Changing a nanobody against a Streptomyces carrier domain-containing protein

The target is a carrier domain-containing protein from Streptomyces: MSQLPEQEEVSRIILEGLRDKLFLDGVTVDTNLVEPGLIDSAGFIRLFIVLEEEFDIEVTAHDLSLDRFQTVRSISEFVIAKRRRTVASESSVDAGRA

The starting nanobody, numbered sequentially along its chain: QVQLVESGGGSVQAGGSLRLSCAASGKTSRIFLLGWFRQAPGKEREGVAALDAILRKTYYADSVKGRFTVSLDNAKNTVYLQMNSLKPEDTALYYCAAGTYIDGGVLSPSRYDYWGQGTQVTVSA

A model of the two together, with the target as the first chain:
């Protein structure tokens, strides 16, 4: 039983961004982006912009880990986790006004 | 806005060691490039070491390779420069710098958007 229809949708959007914005075809969700040098640091910055625009999140230097950004699958997991933290933080701001 | 504050400078005899620290504060979320530069009197500012925080790669000027090490403590937002086997020609004002973009030339000052005020390192013969 699939528990991650959101994971598949996020992955698809990232793969489209890689194709359309970074001009990388033939990438799958499990293709290693780092070890073969498929994406360099400038390419990752472009990818972070795609993530921020498509998913309304902020990618920060504190988020960076080579394990987290090895594949589209792991990037998707990061995006989903980041969105959940952003939603929780906005709720906390309202509660803190009292 | 990003503020960078260097510390750890001082006087040391040749062969000695110093560790410089650079504490970053403010809106650091887009700081992906960290560098150390130096400027001796009458000379141009030159790149010494840099750290690409995305791929965790380090870069060094040829004159300091094997003697200097740049590192990052993410939890403290602090970058370090460990300087060993110091020589009189290492005497300079050392600057910490931070950049939001990595496009090659990481030891070029033009890649950096934010600068500290500098800390003096003096190496006596």
């Amino acid at each position: 039983m699939s528990q991650l229809p959101e994971q598949e949708e996020v992955s698809r959007i990232i793969l489209e961004g890689l194709r359309d914005k970074l001009f990388l075809d033939g990438v799958t969700v499990d293709t290693n982006l780092v070890e073969p040098g498929l994406i360099d640091s400038a390419g990752f910055i472009r990818l972070f912009i795609v993530l921020e625009e498509e998913f309304d999140i902020e990618v920060t230097a504190h988020d960076l880990s080579l394990d987290r950004f090895q594949t589209v699958r792991s990037i998707s997991e990061f995006v989903i986790a980041k969105r959940r933290r952003t939603v929780a933080s906005e709720s906390s701001v309202d509660a803190g006004r009292a | 806005q990003v503020q960078l504050v260097e510390s750890g400078g001082g006087s040391v005899q040749a062969g000695g060691s110093l560790r410089l620290s650079c504490a970053a504060s403010g809106k650091t979320s887009r700081i992906f490039l960290l560098g150390w530069f130096r400027q001796a009197p009458g000379k141009e500012r030159e790149g010494v070491a840099a750290l690409d925080a995305i791929l965790r790669k380090t870069y060094y000027a040829d004159s300091v390779k094997g003697r200097f090490t740049v590192s990052l403590d993410n939890a403290k937002n602090t970058v370090y420069l460990q300087m060993n086997s110091l020589k009189p020609e290492d005497t300079a004002l050392y600057y910490c710098a931070a950049g939001t973009y990595i496009d090659g030339g990481v030891l070029s000052p033009s890649r950096y958007d934010y600068w500290g005020q500098g800390t003096q390192v003096t190496v006596s013969a």

Every structure and effect described here is a computed prediction, with no experiment to confirm it.

1. Is the D103W mutant likely to gain or lose affinity for the target? It is predicted to lose a great deal. The binder's D103, in CDR3, has no steady contact with the target, yet tryptophan here leaves the complex without a reliable pose. Lost contacts cannot explain this, though the bulky ring may disturb the loop.

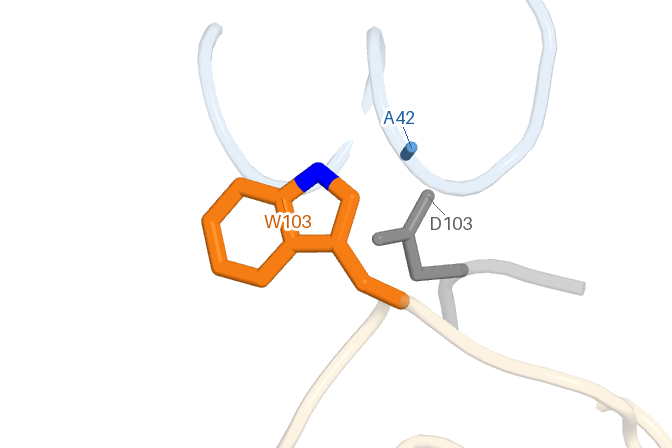
D103W laid onto the earlier design's pose near target A42, with the old side chain gray, the new one orange and the target blue. Here and below, any dashes link polar atoms that lie close in one sampled model; a bond that most other predictions lack is treated as absent in the text.

2. Is D52S favourable or unfavourable for binding? Very unfavourable, by prediction. In CDR2, D52 hydrogen-bonds to the target's helical S41, and with serine the binder cannot be placed with confidence. Serine can also form hydrogen bonds, but it is shorter and uncharged, and probably a poor substitute for the carboxylate.

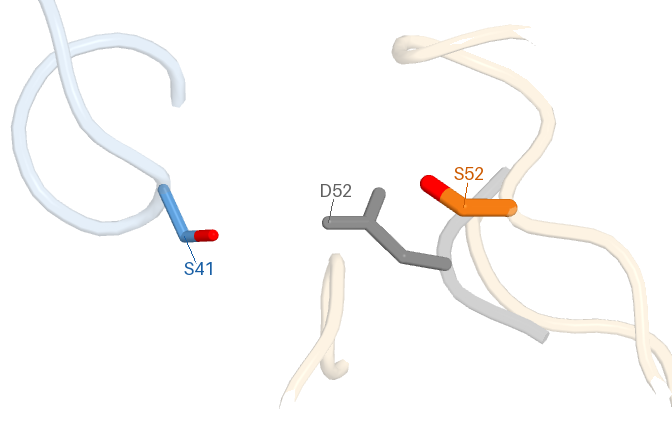
D52S with target S41.

3. Is the I54E mutant expected to bind more strongly than the best design so far? No, far more weakly. I54 in CDR2 rests against the target's S41, F44, I45, F48 and L64, a largely hydrophobic patch. Glutamate yields no dependable pose, plausibly because burying a charge among those side chains is costly.

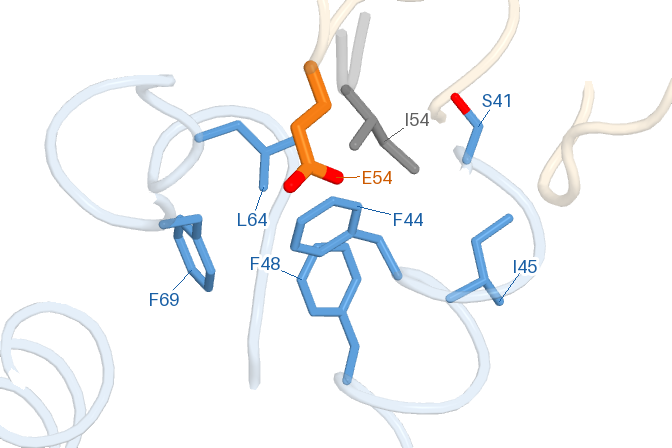
I54E laid onto the earlier design's pose, with target S41, F44, I45, F48, L64 and F69.

4. Does I54L compromise predicted binding relative to the best design so far? Yes, severely. Leucine is as large and as hydrophobic as isoleucine, but it branches farther from the backbone, and the mutant has no trustworthy pose. The patch around the target's F44, I45 and F48 seems to select for shape as well as oiliness.

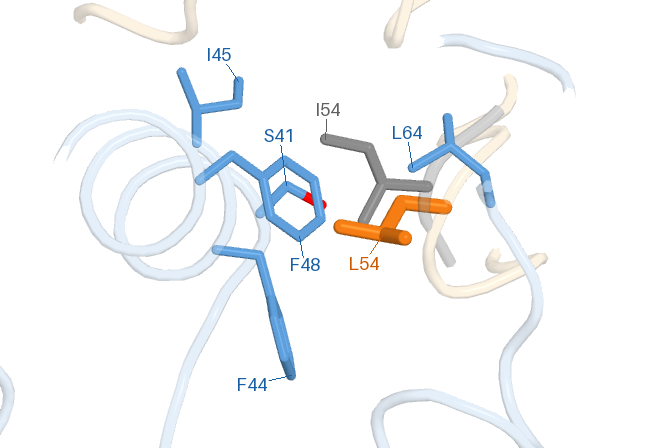
I54L with target S41, F44, I45, F48 and L64.

5. Does the L55N mutant retain less affinity than the best design so far? Yes, it is predicted to retain less. The binder's L55, also in CDR2, lies against the target's D40, S41 and F44. Asparagine leaves the pose uncertain, perhaps because a polar amide covers the F44 ring less well than leucine does.

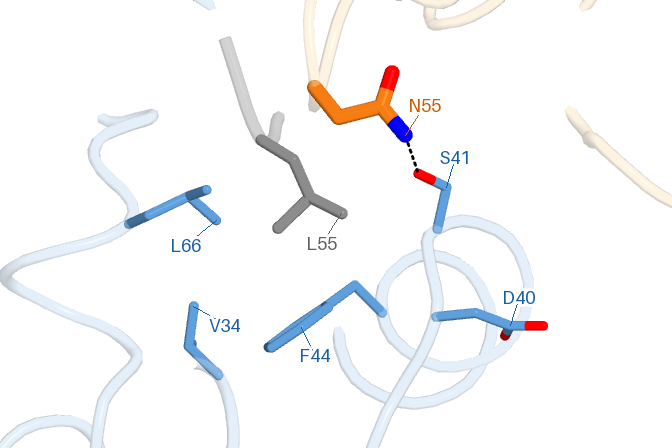
L55N with target V34, D40, S41, F44 and L66.

6. Is the I54M mutant likely to gain or lose affinity? A large loss is predicted. Methionine is hydrophobic but unbranched and flexible, and no convincing pose emerges. With glutamate and leucine also faring badly, the compact, beta-branched shape of isoleucine looks important for fitting this patch of the target.

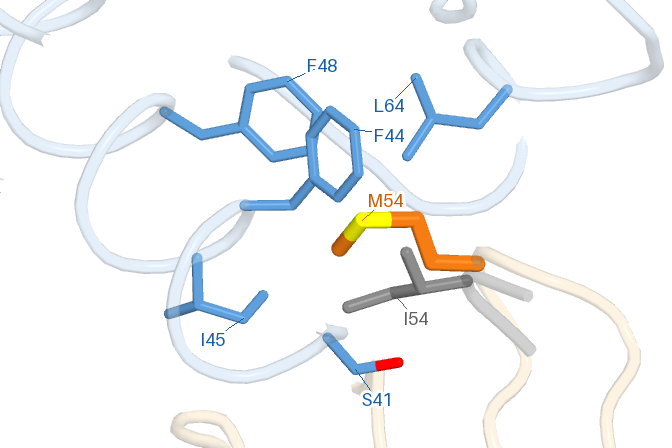
I54M with target S41, F44, I45, F48 and L64.

7. Is I31Y favourable or unfavourable for binding? It is computed to be strongly unfavourable. I31 in CDR1 only grazes the target's A61, so the old contact says little about why tyrosine leaves the pose unresolved. A large ring might unsettle the neighbouring binder residues R30 and F32, which do engage the target.

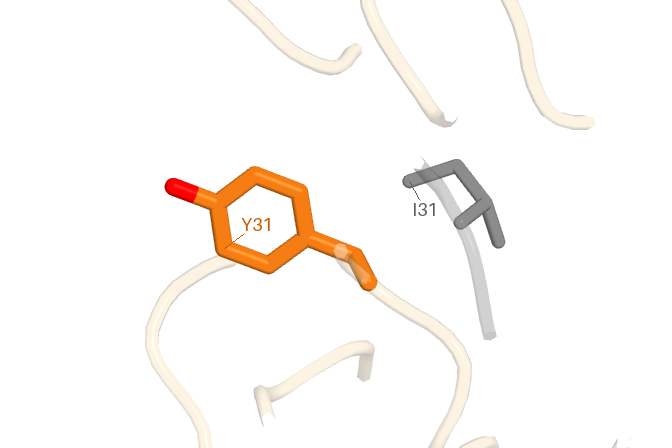
I31Y, with no target residue close enough to be drawn.

8. Is the D52Y mutant a stronger binder than the best design so far? No, it is predicted to be much weaker. Tyrosine removes the carboxylate that bonds to the target's S41, and no reliable pose remains. Since both a smaller and a larger hydroxyl-bearing residue lose, aspartate's particular reach and charge probably matter.

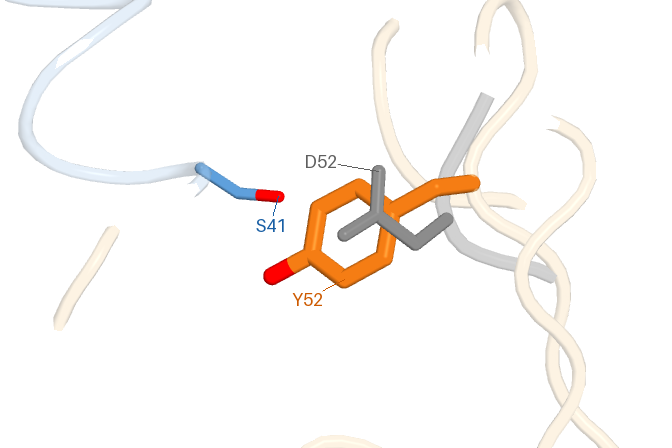
D52Y laid onto the earlier design's pose, with target S41.

9. Does S29E compromise binding relative to the best design so far? No, it is a predicted improvement. Like serine, glutamate at this CDR1 position lies against the target's T60 and forms a main-chain hydrogen bond with the backbone of A61. The contacts are unchanged and so do not account for the gain. S29E is carried forward.

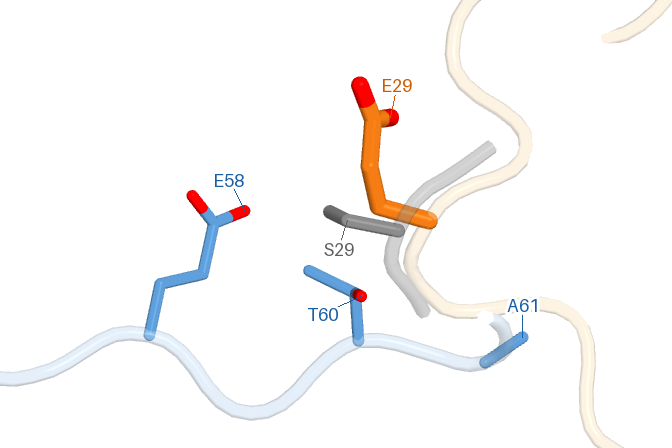
S29E with target E58, T60 and A61.

10. Does the F32W mutant retain less affinity than the best design so far? No, it is expected to hold more. F32 in CDR1 sits against the target's I45, F48, A61 and L64. Tryptophan keeps all of these and also reaches T60, so its larger ring probably covers this mostly nonpolar surface more fully. F32W joins S29E in the best design so far.

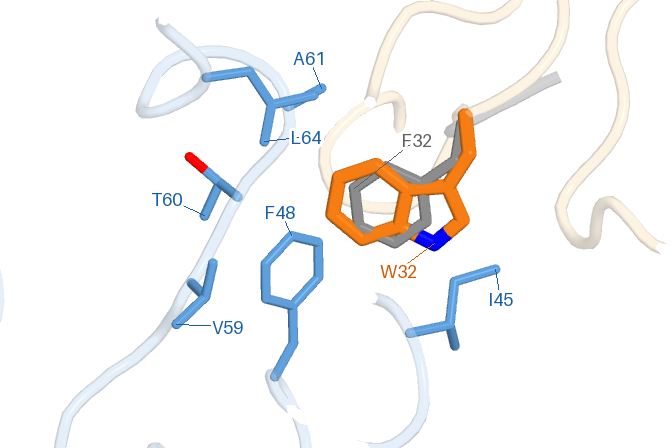
F32W with target I45, F48, V59, T60, A61 and L64.

11. Is D103W, now added to S29E+F32W, likely to gain or lose affinity? Again the prediction is a heavy loss. The binder's D103 still makes no lasting contact, and tryptophan again leaves no credible pose. The improved CDR1 does not rescue the change, which hints at a problem within CDR3 itself.

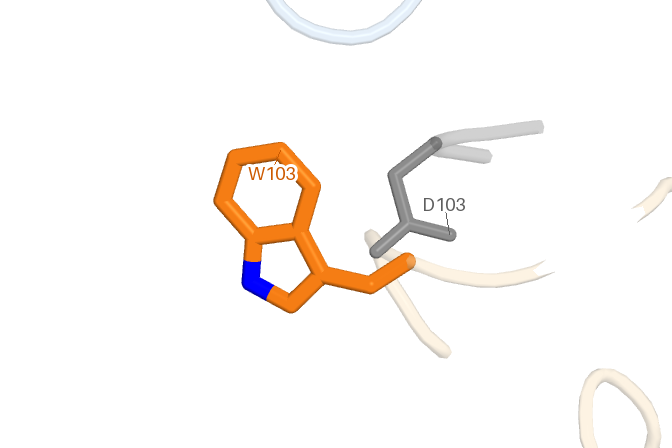
D103W laid onto the earlier design's pose, with no target residue close enough to be drawn.

12. Is E29Y favourable or unfavourable for binding? Highly unfavourable, according to the prediction. E29 touches the target's T60 and bonds to the A61 backbone, whereas the tyrosine mutant cannot be positioned reliably. A main-chain bond needs no particular side chain in principle, but an aromatic ring may fit poorly here.

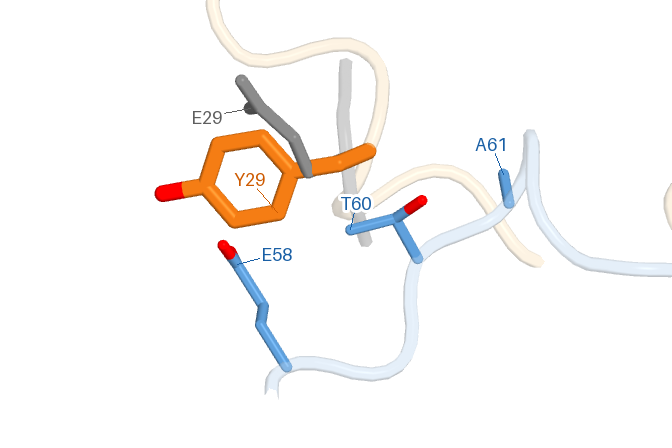
E29Y laid onto the earlier design's pose, with target E58, T60 and A61.

13. Is the Y101G mutant predicted to bind more strongly than the best design so far? No, more weakly. Y101 in CDR3 leans on the target's I45, which glycine hardly reaches, and the binder's I102 also loses its contact with target S41. The ring probably both covers I45 and helps hold its neighbour in place.

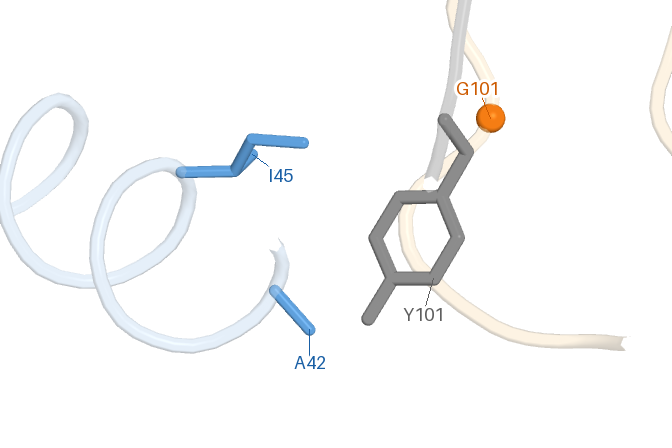
Y101G with target A42 and I45.

14. Does L55Q compromise binding relative to the best design so far? Yes, the modelled loss is large. Glutamine stays against the target's D40 and forms hydrogen bonds to S41 and the backbone of I39, but it gives up leucine's contact with F44. As with asparagine, a polar group seems a poor trade for hydrophobic packing, even when it finds partners.

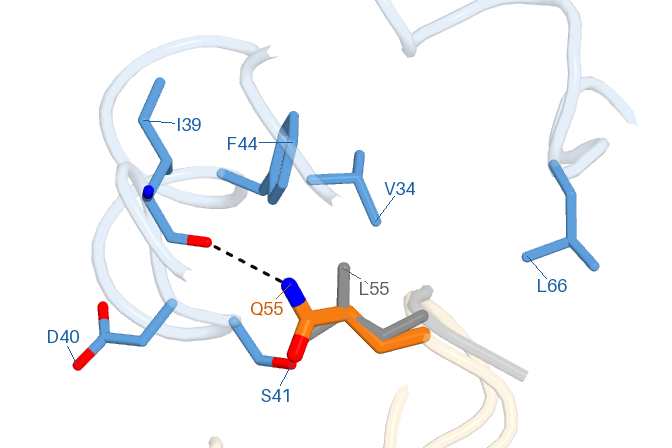
L55Q with target V34, I39, D40, S41, F44 and L66.

15. Does the L55V mutant retain less affinity than the best design so far? Yes, less is predicted. Valine keeps the contact with the target's F44 but no longer reaches D40 or S41. Taken with the polar replacements, this suggests that the position needs both leucine's hydrophobicity and its length.

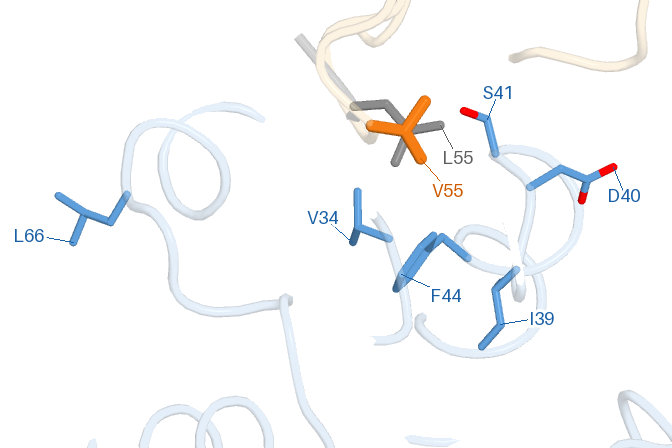
L55V with target V34, I39, D40, S41, F44 and L66.

16. Is the R56F mutant likely to gain or lose affinity? Likely neither, as predicted affinity stays about the same. R56 in CDR2 touches the target's L66. Phenylalanine extends this to L64 and S65, and the binder's I54 picks up a contact with L64 that it lacks in the best design so far. The wider contact brings no clear benefit, and arginine stays.

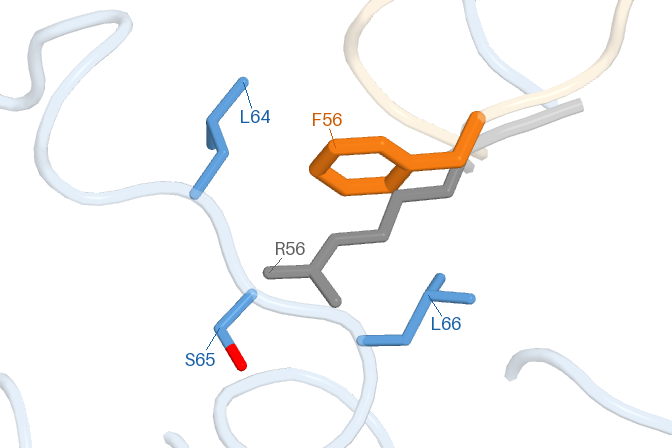
R56F with target L64, S65 and L66.

17. Is R30K favourable or unfavourable for binding? Favourable, by prediction. R30 in CDR1 forms a salt bridge with the target's helical E52. Lysine preserves it and adds a hydrogen bond to the backbone of V59, in a target loop, probably because its compact charged tip can serve both partners. R30K is kept alongside S29E+F32W.

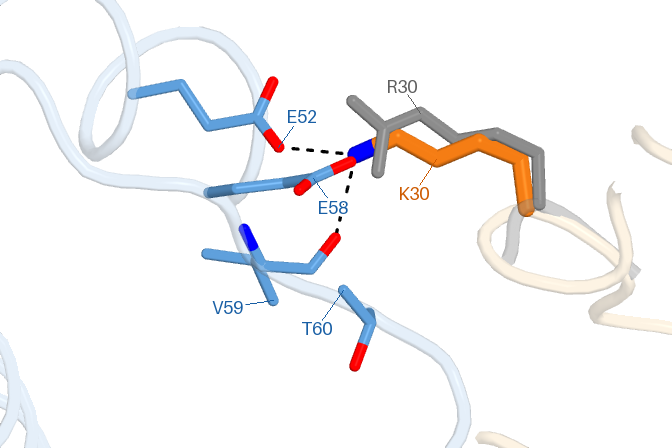
R30K with target E52, E58, V59 and T60.

18. Is the E29D mutant a stronger binder than the best design so far? No, it is expected to be far weaker. Aspartate keeps the charge on a shorter side chain, yet the pose that sets E29 against the target's T60 and A61 becomes uncertain. Charge alone evidently does not explain glutamate's advantage. Nor does length alone, since the small serine was tolerated.

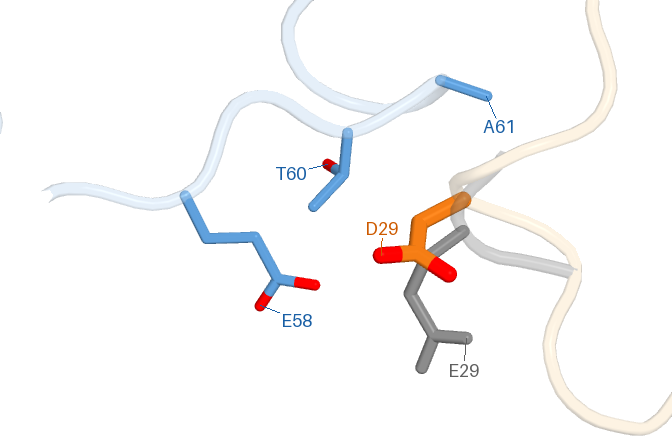
E29D laid onto the earlier design's pose, with target E58, T60 and A61.

19. Does W32L compromise predicted binding relative to the best design so far? Yes, greatly. W32 spans the target's I45, F48, T60, A61 and L64, and leucine leaves no dependable pose. With tryptophan ahead of phenylalanine and leucine well behind, this surface appears to call for a broad aromatic ring.

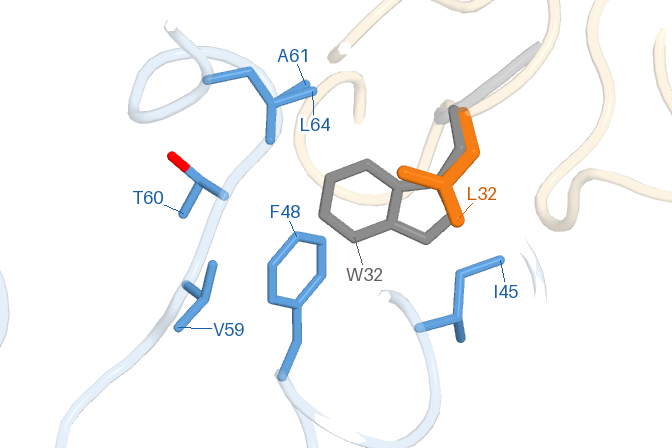
W32L laid onto the earlier design's pose, with target I45, F48, V59, T60, A61 and L64.

The best design overall is S29E+R30K+F32W, with a confidently modelled interface and far better predicted binding than the starting nanobody: QVQLVESGGGSVQAGGSLRLSCAASGKTEKIWLLGWFRQAPGKEREGVAALDAILRKTYYADSVKGRFTVSLDNAKNTVYLQMNSLKPEDTALYYCAAGTYIDGGVLSPSRYDYWGQGTQVTVSA

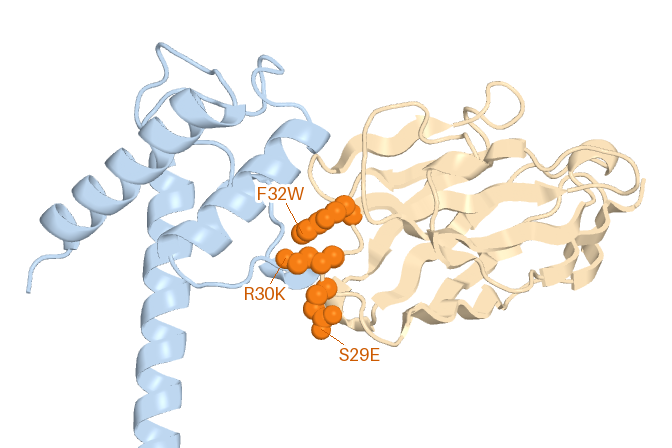
The whole final complex, with the target pale blue, the binder pale orange and the side chains that differ from the start as orange spheres.

What does this target want from a binder? The predictions favour close-fitting hydrophobic cover over its F44, I45, F48, A61 and L64. On the binder, that means a large aromatic at 32, preferably tryptophan, isoleucine specifically at 54, and leucine at 55 to span the target's V34, D40, S41 and F44. From CDR3, Y101 covers target I45 and I102 meets S41. Around this core, the favoured polar residues are D52 for the bond to target S41, K30 for target E52 and the V59 backbone, and E29 beside target T60 and A61. Binder position 56 accepts arginine or phenylalanine about equally.

The predictions argue against polar replacements at binder positions 54 and 55, smaller side chains at 32, 52, 55 and 101, and the bulky aromatics tried at 29, 31, 52 and 103. Even conservative changes such as I54L and E29D are predicted to be costly, and added hydrogen bonds, as in L55Q, need not make up for lost hydrophobic packing.